Side-chain swaps in a nanobody designed against an ATP-binding protein

The target, an ATP-binding protein or one domain of it: MSEKLVIRKEATLEELDSILDAVEDFGEREDWPPAVLFKAKLAIEEMGINVAKHGRVDKAPHIEITVTSDPDALTIGIEDDGRPFDPLHDAPPPDLTSPIEDRPIGGLGIHFVREMMDEMTYRHEDGKNCLALTLNRVE

The starting nanobody, numbered sequentially along its chain: EVQLVESGGGLVQTGGSLRLSCTASGSISRFYNMGWYRQVPGTQYELVAGITRDGLTLYEDSVKGRFTISRDNAKNTLYLQMNSLKPEDTGMYYCAGLQRSVLADSWGQGTQVTVSS

This is the structural model for those sequences.
């Protein structure tokens, strides 16, 4: 049977800490391997920070995290009502060849997530950014 | 704001060992996640090892059992101990971290590791 965690918060750093604590508790209850927990927390943190960065200047957007834990896979849904932002196409690629002071800030976190997830998809629907991440559990 | 500087690379024979260091200009306890990436010029980077603020670790399959990631918050340093090195480990090694207080990622300049057969 799958288990599900749903969290709705403003996308602020304080609320993100609360989200990450809840995900850790959920992963412990679901007996996730340490590698699965690491990847899940990384993905949620990186994407949550990007939501905060791409939100409206006058207030934080709202974010909804849905974590579905199945025996063979973990699915993470991340929805926000901020400005449209497709992390698969809008994030700058990393530039590791330039001097440190010339390197663009950002992009590395999304690269981490793309390296670690088995599947990552984006759509924009009903005024929301909808990101879906899949992490296969140990084979 | 927080800068990362890698060191410890060099030329080593197959089967040898190296210890990479990544020293931060500020406290590394501010990073949620840190990791080591590697790249052969003209190829894509791959994540070698990662470590969370809470000490959870992750390793690429090809390096499990041979590499160990660790962090020493007192020395503001992230380490990668590399044992039983193989020619396919040759590449430029970068440390990376997420700086929450500045909402930005950090990368080092890289340190070259060359493993001769």
């Amino acid at each position: 049977m799958s288990e599900k965690l749903v969290i709705r918060k403003e996308a602020t750093l304080e609320e993100l800490d609360s989200i990450l604590d809840a995900v850790e508790d959920f992963g412990e209850r679901e007996d996730w391997p340490p590698a699965v927990l690491f990847k899940a927390k990384l993905a949620i943190e990186e994407m949550g920070i990007n939501v905060a960065k791409h939100g409206r200047v006058d207030k934080a957007p709202h974010i909804e995290i849905t974590v579905t834990s199945d025996p063979d896979a973990l699915t993470i849904g991340i929805e926000d009502d901020g400005r449209p932002f497709d992390p698969l196409h809008d994030a700058p690629p990393p530039d590791l060849t330039s001097p440190i002071e010339d390197r663009p800030i950002g992009g590395l976190g999304i690269h981490f997530v793309r390296e670690m997830m088995d599947e990552m998809t984006y759509r924009h629907e009903d005024g929301k950014n909808c990101l879906a991440l899949t992490l296969n559990r140990v084979e | 704001e927080v800068q990362l500087v890698e060191s410890g690379g060099g030329l080593v024979q197959t089967g040898g060992s190296l210890r990479l260091s990544c020293t931060a200009s500020g406290s590394i306890s501010r990073f949620y996640n840190m990791g080591w990436y590697r790249q052969v010029p003209g190829t894509q980077y791959e994540l070698v090892a990662g470590i969370t603020r809470d000490g959870l670790t992750l390793y690429e399959d090809s390096v499990k059992g041979r590499f160990t990631i660790s962090r020493d918050n007192a020395k503001n340093t992230l380490y990668l101990q590399m044992n039983s090195l193989k020619p396919e480990d040759t590449g430029m090694y970068y440390c990376a971290g997420l700086q929450r207080s500045v909402l930005a990622d950090s990368w080092g300049q890289g340190t070259q590791v060359t493993v001769s057969s």

All structures and binding outcomes described here came from computation, and none was measured.

The first variant was Asn33Met in CDR1, where the asparagine had no contacts to assign because the starting design could not be placed reliably on the target. The swap was computed to be strongly favorable and became the current lead. Met33 lay against the target's Phe38 and Leu42, suggesting that a nonpolar side chain on this greasy helical surface helped settle the nanobody.

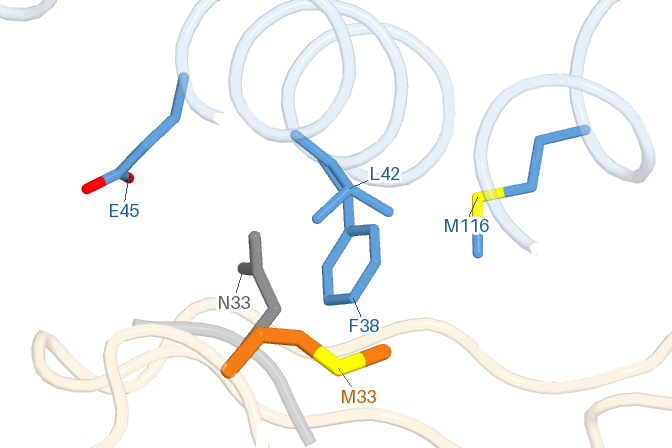
Asn33Met beside target Phe38, Leu42, Glu45 and Met116, with the old side chain gray, the new one orange and target residues blue. These views use one predicted model apiece and draw its polar contacts as dashes; some don't hold up in repeat predictions, and the text doesn't count them.

Next came Tyr32Phe + Leu56Tyr + Arg100Lys. Tyr32 had rested on target Leu42, Glu45 and Ile49 and hydrogen-bonded to Glu46, while Leu56 in CDR2 covered Pro34, Leu37 and Phe38. Arg100 in CDR3 had formed salt bridges with target Asp17 and Glu45, hydrogen-bonded to the Leu13 backbone and leaned on Leu13, Leu16 and Ile49. The combination was computed to be strongly unfavorable, and the binding mode became uncertain. Losing the hydroxyl and guanidinium groups may have mattered, but no single swap could be blamed.

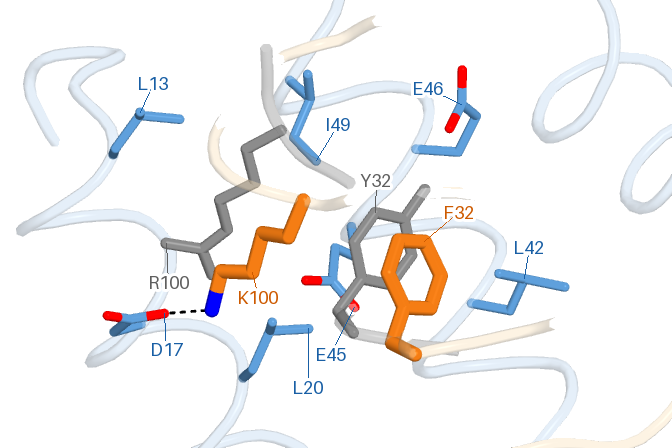
Arg100Lys and Tyr32Phe with target Leu13, Asp17, Leu42, Glu45, Glu46 and Ile49.

Asp54Gln replaced a CDR2 carboxylate that paired with target Lys41 but also sat near the like-charged Glu24. It was computed to be about neutral and was not kept. Gln54 only grazed Lys41, so the lost attraction and the relieved repulsion may have cancelled.

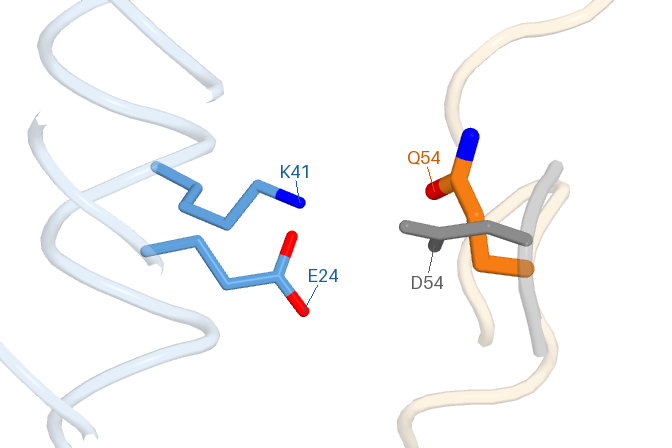
Asp54Gln with target Glu24 and Lys41.

Arg100Tyr put an aromatic ring in place of the arginine bridging target Asp17 and Glu45. The computed effect was strongly unfavorable. Tyr100 touched only Glu45, and the nanobody's Leu47 lost a backbone hydrogen bond to target Glu115. An uncharged ring was probably a poor match for this acidic site.

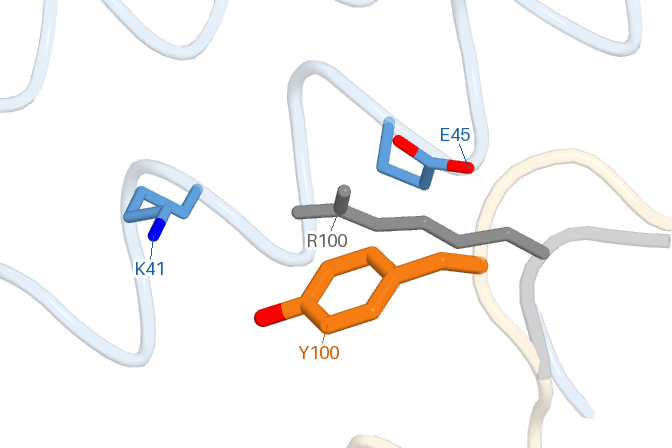
Arg100Tyr with target Lys41 and Glu45, the old binder overlaid on the new pose.

Leu58Val shortened a CDR2 side chain that spanned target Ala35, Phe38, Lys39 and Met116. This was computed to be unfavorable. Val58 kept only Phe38, and the nanobody's Tyr32 came off target Leu42. Valine apparently lacked the reach to fill this patch.

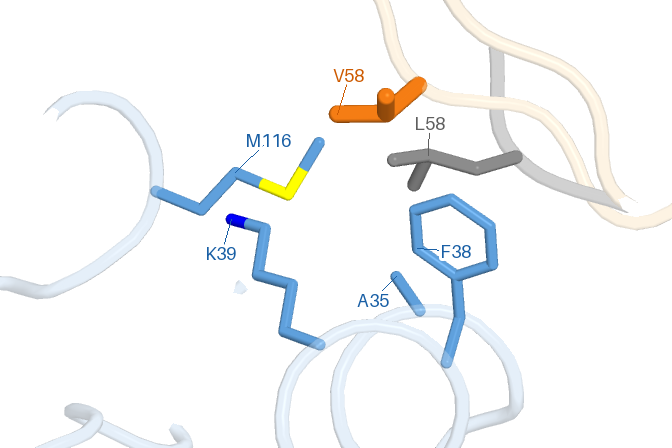
Leu58Val with target Ala35, Phe38, Lys39 and Met116.

Arg100Ser tried a small polar residue where arginine had engaged the target's acids and the nonpolar surface beside them. It was computed to be unfavorable. Ser100 merely brushed target Leu13 and Ile49 and made no salt bridges, suggesting that polarity could not stand in for length and charge.

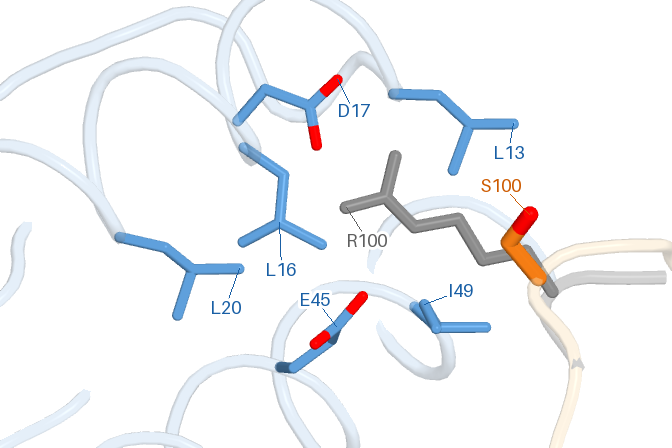
Arg100Ser with target Leu13, Leu16, Asp17, Glu45 and Ile49.

Tyr32Trp enlarged the ring that lay across target Leu42, Glu45 and Ile49 and bonded to Glu46. The change was computed to be unfavorable. Trp32 found no consistent contact, although the nanobody's Tyr37 picked up target Leu108. The indole may have been too bulky for the tyrosine's place.

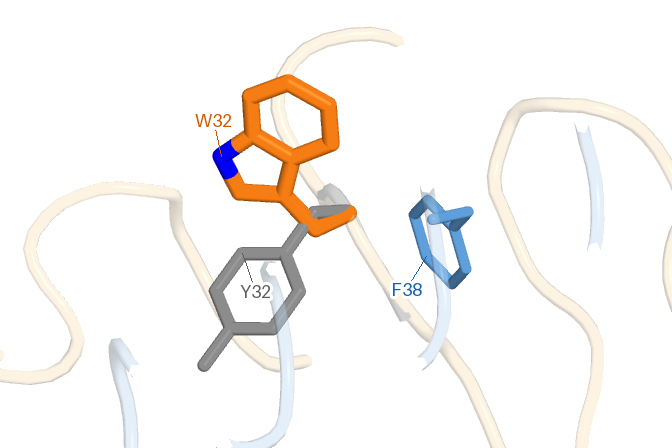
Tyr32Trp with target Phe38, the old binder overlaid on the new pose.

Thr57Val + Ala96Leu + Leu103Gln changed one CDR2 and two CDR3 residues, which had lightly touched target Phe38, Leu108 and Ile105, respectively. Together they were computed to be strongly favorable, and all three entered the current lead. The nanobody's Leu96 now pressed against target Phe112, which its Tyr37 and Leu98 had left. Val57 still skimmed target Phe38, and Gln103 brushed Lys53, Ile105 and Gly106. Leucine meeting an aromatic ring was a plausible source of the gain, though it was not tested alone.

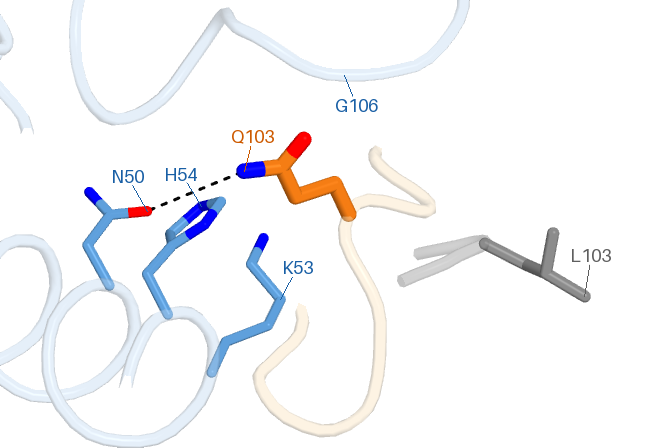
Leu103Gln with target Asn50, Lys53, His54 and Gly106, the old binder overlaid on the new pose.

In Tyr32Leu + Ile51Leu + Asp105Asn, the tyrosine had bonded to target Glu46, the CDR2 isoleucine had grazed Phe38, and the CDR3 aspartate had lain against Leu108 and hydrogen-bonded to its backbone. The set was computed to be strongly unfavorable. Leu32 retained only target Glu45, Leu51 still grazed Phe38, and Asn105 stayed on Leu108 without the bond. The nanobody's Met33 also lost target Leu42, so the damage may have spread along CDR1.

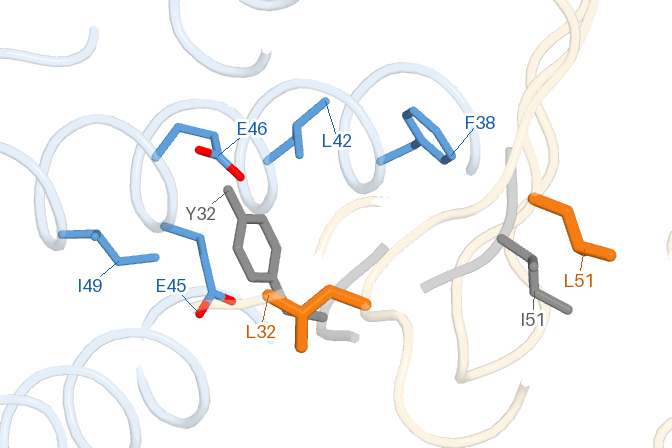
Tyr32Leu and Ile51Leu with target Phe38, Leu42, Glu45, Glu46 and Ile49.

Leu96Phe + Gln103Asn + Asp105Ser altered CDR3 residues that had rested on target Phe112, brushed the Lys53 region and bonded to Leu108, respectively. The computed outcome was essentially unchanged, and the current lead stayed. Phe96 reached both target Leu108 and Phe112, Asn103 settled against Lys53, and Ser105 only skimmed Gly106 and Leu108. Either these positions were tolerant or small gains and losses balanced.

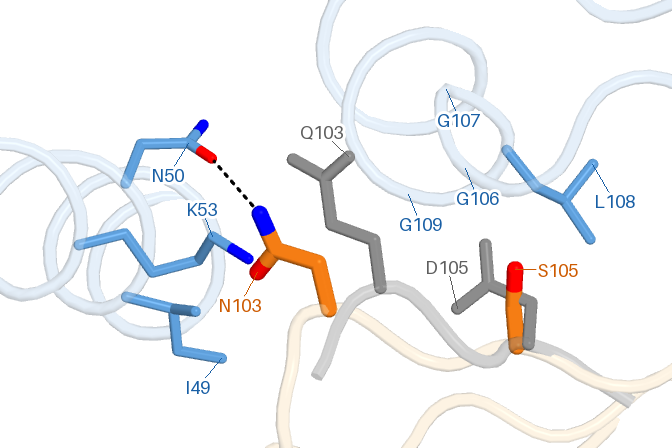
Gln103Asn and Asp105Ser with target Asn50, Lys53, Gly106, Gly107 and Leu108.

Tyr32Asn + Met33Leu + Leu56Asn replaced residues that together covered target Leu37, Phe38, Leu42, Glu45 and Ile49, with the tyrosine bonded to Glu46. This variant was computed to be strongly unfavorable. Asn32 hydrogen-bonded to target Glu45 instead, Leu33 kept Phe38 and Leu42 and added Phe112, and Asn56 only brushed Leu37, Phe38 and Lys41. The two small amides probably left nonpolar surface poorly covered.

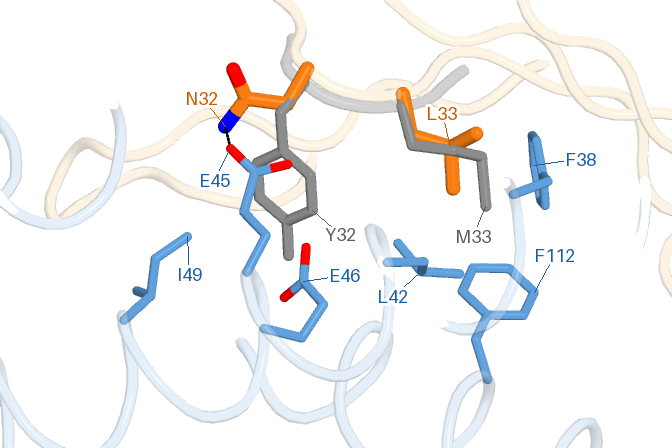
Tyr32Asn and Met33Leu with target Phe38, Leu42, Glu45, Glu46, Ile49 and Phe112.

Ile51Thr + Val57Ile + Arg100Asn changed two residues at the fringe of target Phe38, along with the arginine paired with Asp17 and Glu45. The result was computed to be unfavorable. Thr51 and Ile57 remained marginal, while Asn100 touched only target Ile49. Given the single swaps at position 100, losing arginine was the likeliest cause.

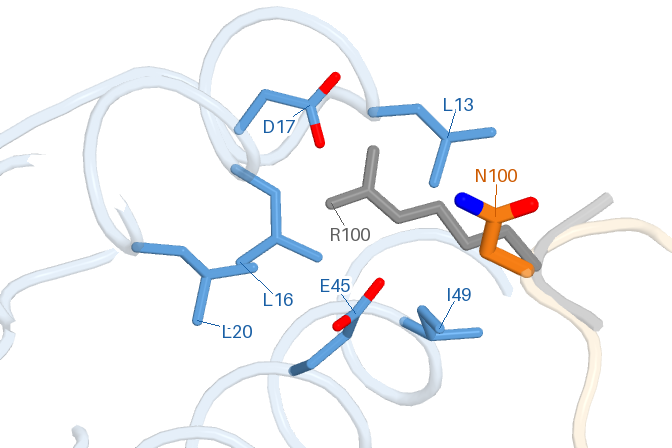
Arg100Asn with target Leu13, Leu16, Asp17, Glu45 and Ile49.

Tyr32Lys + Asp54Asn + Leu96Ile involved the hydrogen bond to target Glu46, the salt bridge to Lys41 and the contact with Phe112, respectively. The combination was computed to be unfavorable. Lys32 formed a salt bridge with target Glu46 but abandoned Leu42 and Ile49, Asn54 hydrogen-bonded to Glu24, and Ile96 stayed on Phe112. The nanobody's Arg100 also lost its hold on target Leu13 and Leu16. The new polar pairings apparently did not repay these losses.

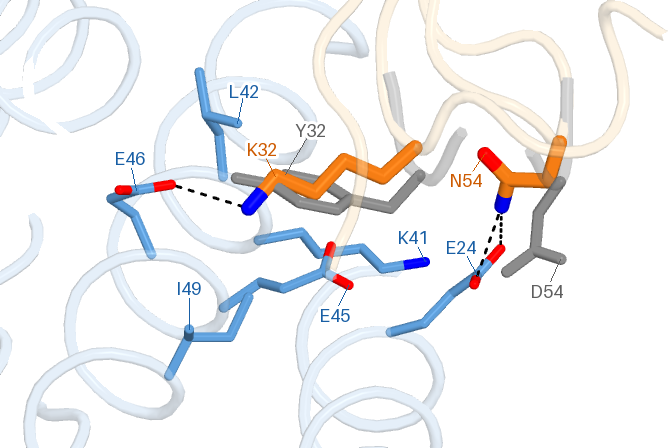
Tyr32Lys and Asp54Asn with target Glu24, Lys41, Leu42, Glu45, Glu46 and Ile49.

In Met33Ile + Thr52Ile + Asp54Glu, the methionine had lain on target Phe38 and Leu42, the CDR2 threonine on Phe38, and the aspartate beside Lys41 and Glu24. The computed effect was strongly unfavorable. Both isoleucines kept the old contacts and Ile33 added target Phe112, but Glu54 lost the salt bridge and the nanobody's Arg100 left target Leu16. These changes did not readily explain so large a drop.

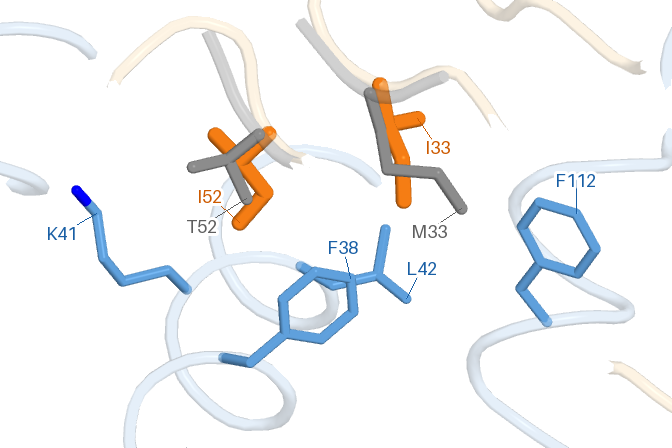
Met33Ile and Thr52Ile with target Phe38, Lys41, Leu42 and Phe112.

Asp105Ser, now on its own, replaced the aspartate bonded to the backbone of target Leu108. It was computed to be roughly neutral and was not carried forward. Ser105 only grazed target Ile100, while the nanobody's Tyr37 and Val102 gained target Phe112 and Ile105, respectively. The hydrogen bond therefore seemed dispensable.

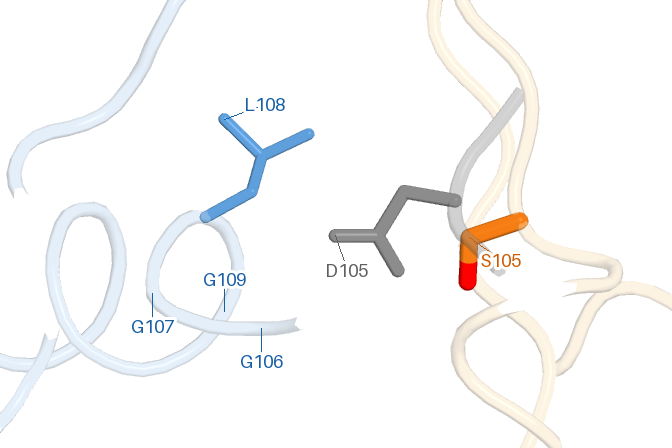
Asp105Ser with target Gly106, Gly107, Leu108 and Gly109.

Gly50Val added a side chain where CDR2 passed lightly over target Phe38. It was computed to be strongly unfavorable. Val50 did contact Phe38, but the nanobody's Met33 lost that ring and met target Phe112, its Leu56 left target Leu37, and its Arg100 lost the bond to target Leu13. The added bulk probably pushed better contacts out of place.

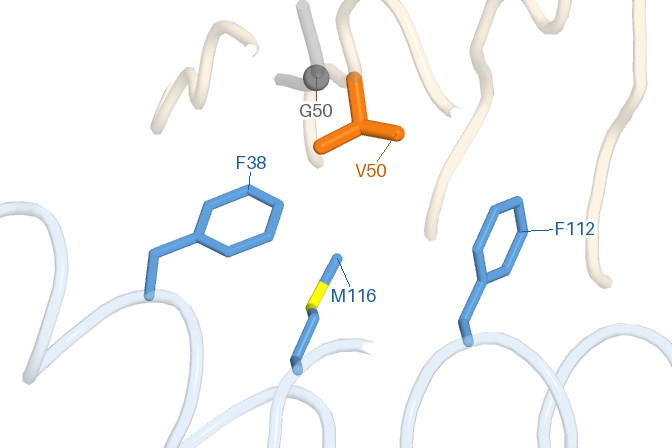
Gly50Val with target Phe38, Phe112 and Met116.

Thr52Leu put a longer, nonpolar residue in place of the threonine resting on target Phe38. The swap was computed to be favorable and joined the current lead. Leu52 lay against both Phe38 and Lys41, probably using the lysine's hydrocarbon stem, which Ile52 had not reached. The nanobody's Tyr37 and Leu98 also regained target Phe112, and its Gln44 met the target's Leu96.

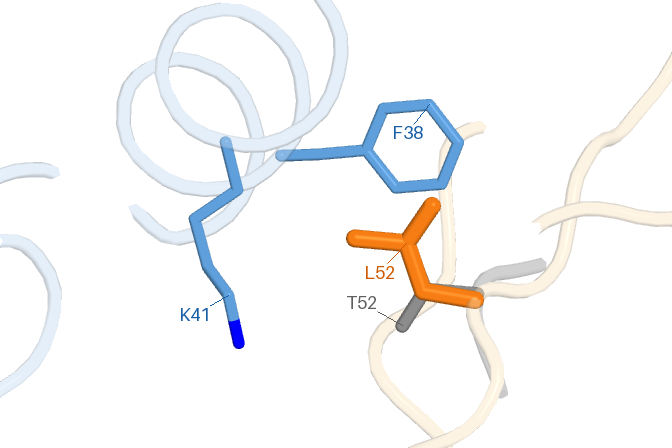
Thr52Leu with target Phe38 and Lys41.

The best design overall carried Asn33Met + Thr52Leu + Thr57Val + Ala96Leu + Leu103Gln. It was computed to be far more favorable than the start, with a confidently predicted interface.

Its sequence: EVQLVESGGGLVQTGGSLRLSCTASGSISRFYMMGWYRQVPGTQYELVAGILRDGLVLYEDSVKGRFTISRDNAKNTLYLQMNSLKPEDTGMYYCLGLQRSVQADSWGQGTQVTVSS

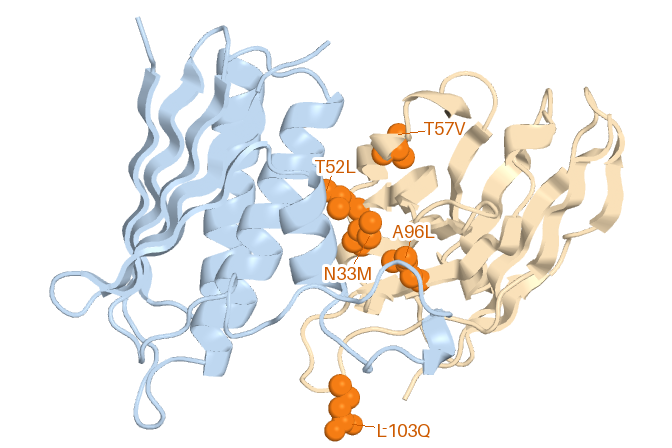
The final complex, with the target pale blue, the nanobody pale orange and side chains that differ from the start as orange spheres.

For this target, the predictions favored nonpolar cover over the helical surface around Phe38, Leu42 and Phe112. The nanobody supplied it with Met33 and leucines at 52, 56, 58, 96 and 98, with the support from single swaps resting on positions 33, 52 and 58. Its framework Tyr37, Tyr45, Leu47, Tyr94 and Trp107 extended the interface over target His111, Phe112 and the loop around Ile100, but were never varied.

Beside that surface, the predictions favored side chains combining packing with polar bonds: Tyr32 for target Leu42, Ile49 and Glu46, and a long, positive Arg100 for Asp17 and Glu45. Every variant that replaced either fared worse. Nanobody positions 54 and 105 tolerated glutamine and serine, respectively. The changes to avoid were giving up that tyrosine or arginine, shortening Leu58, and adding bulk at Gly50, where a new contact came at its neighbors' expense.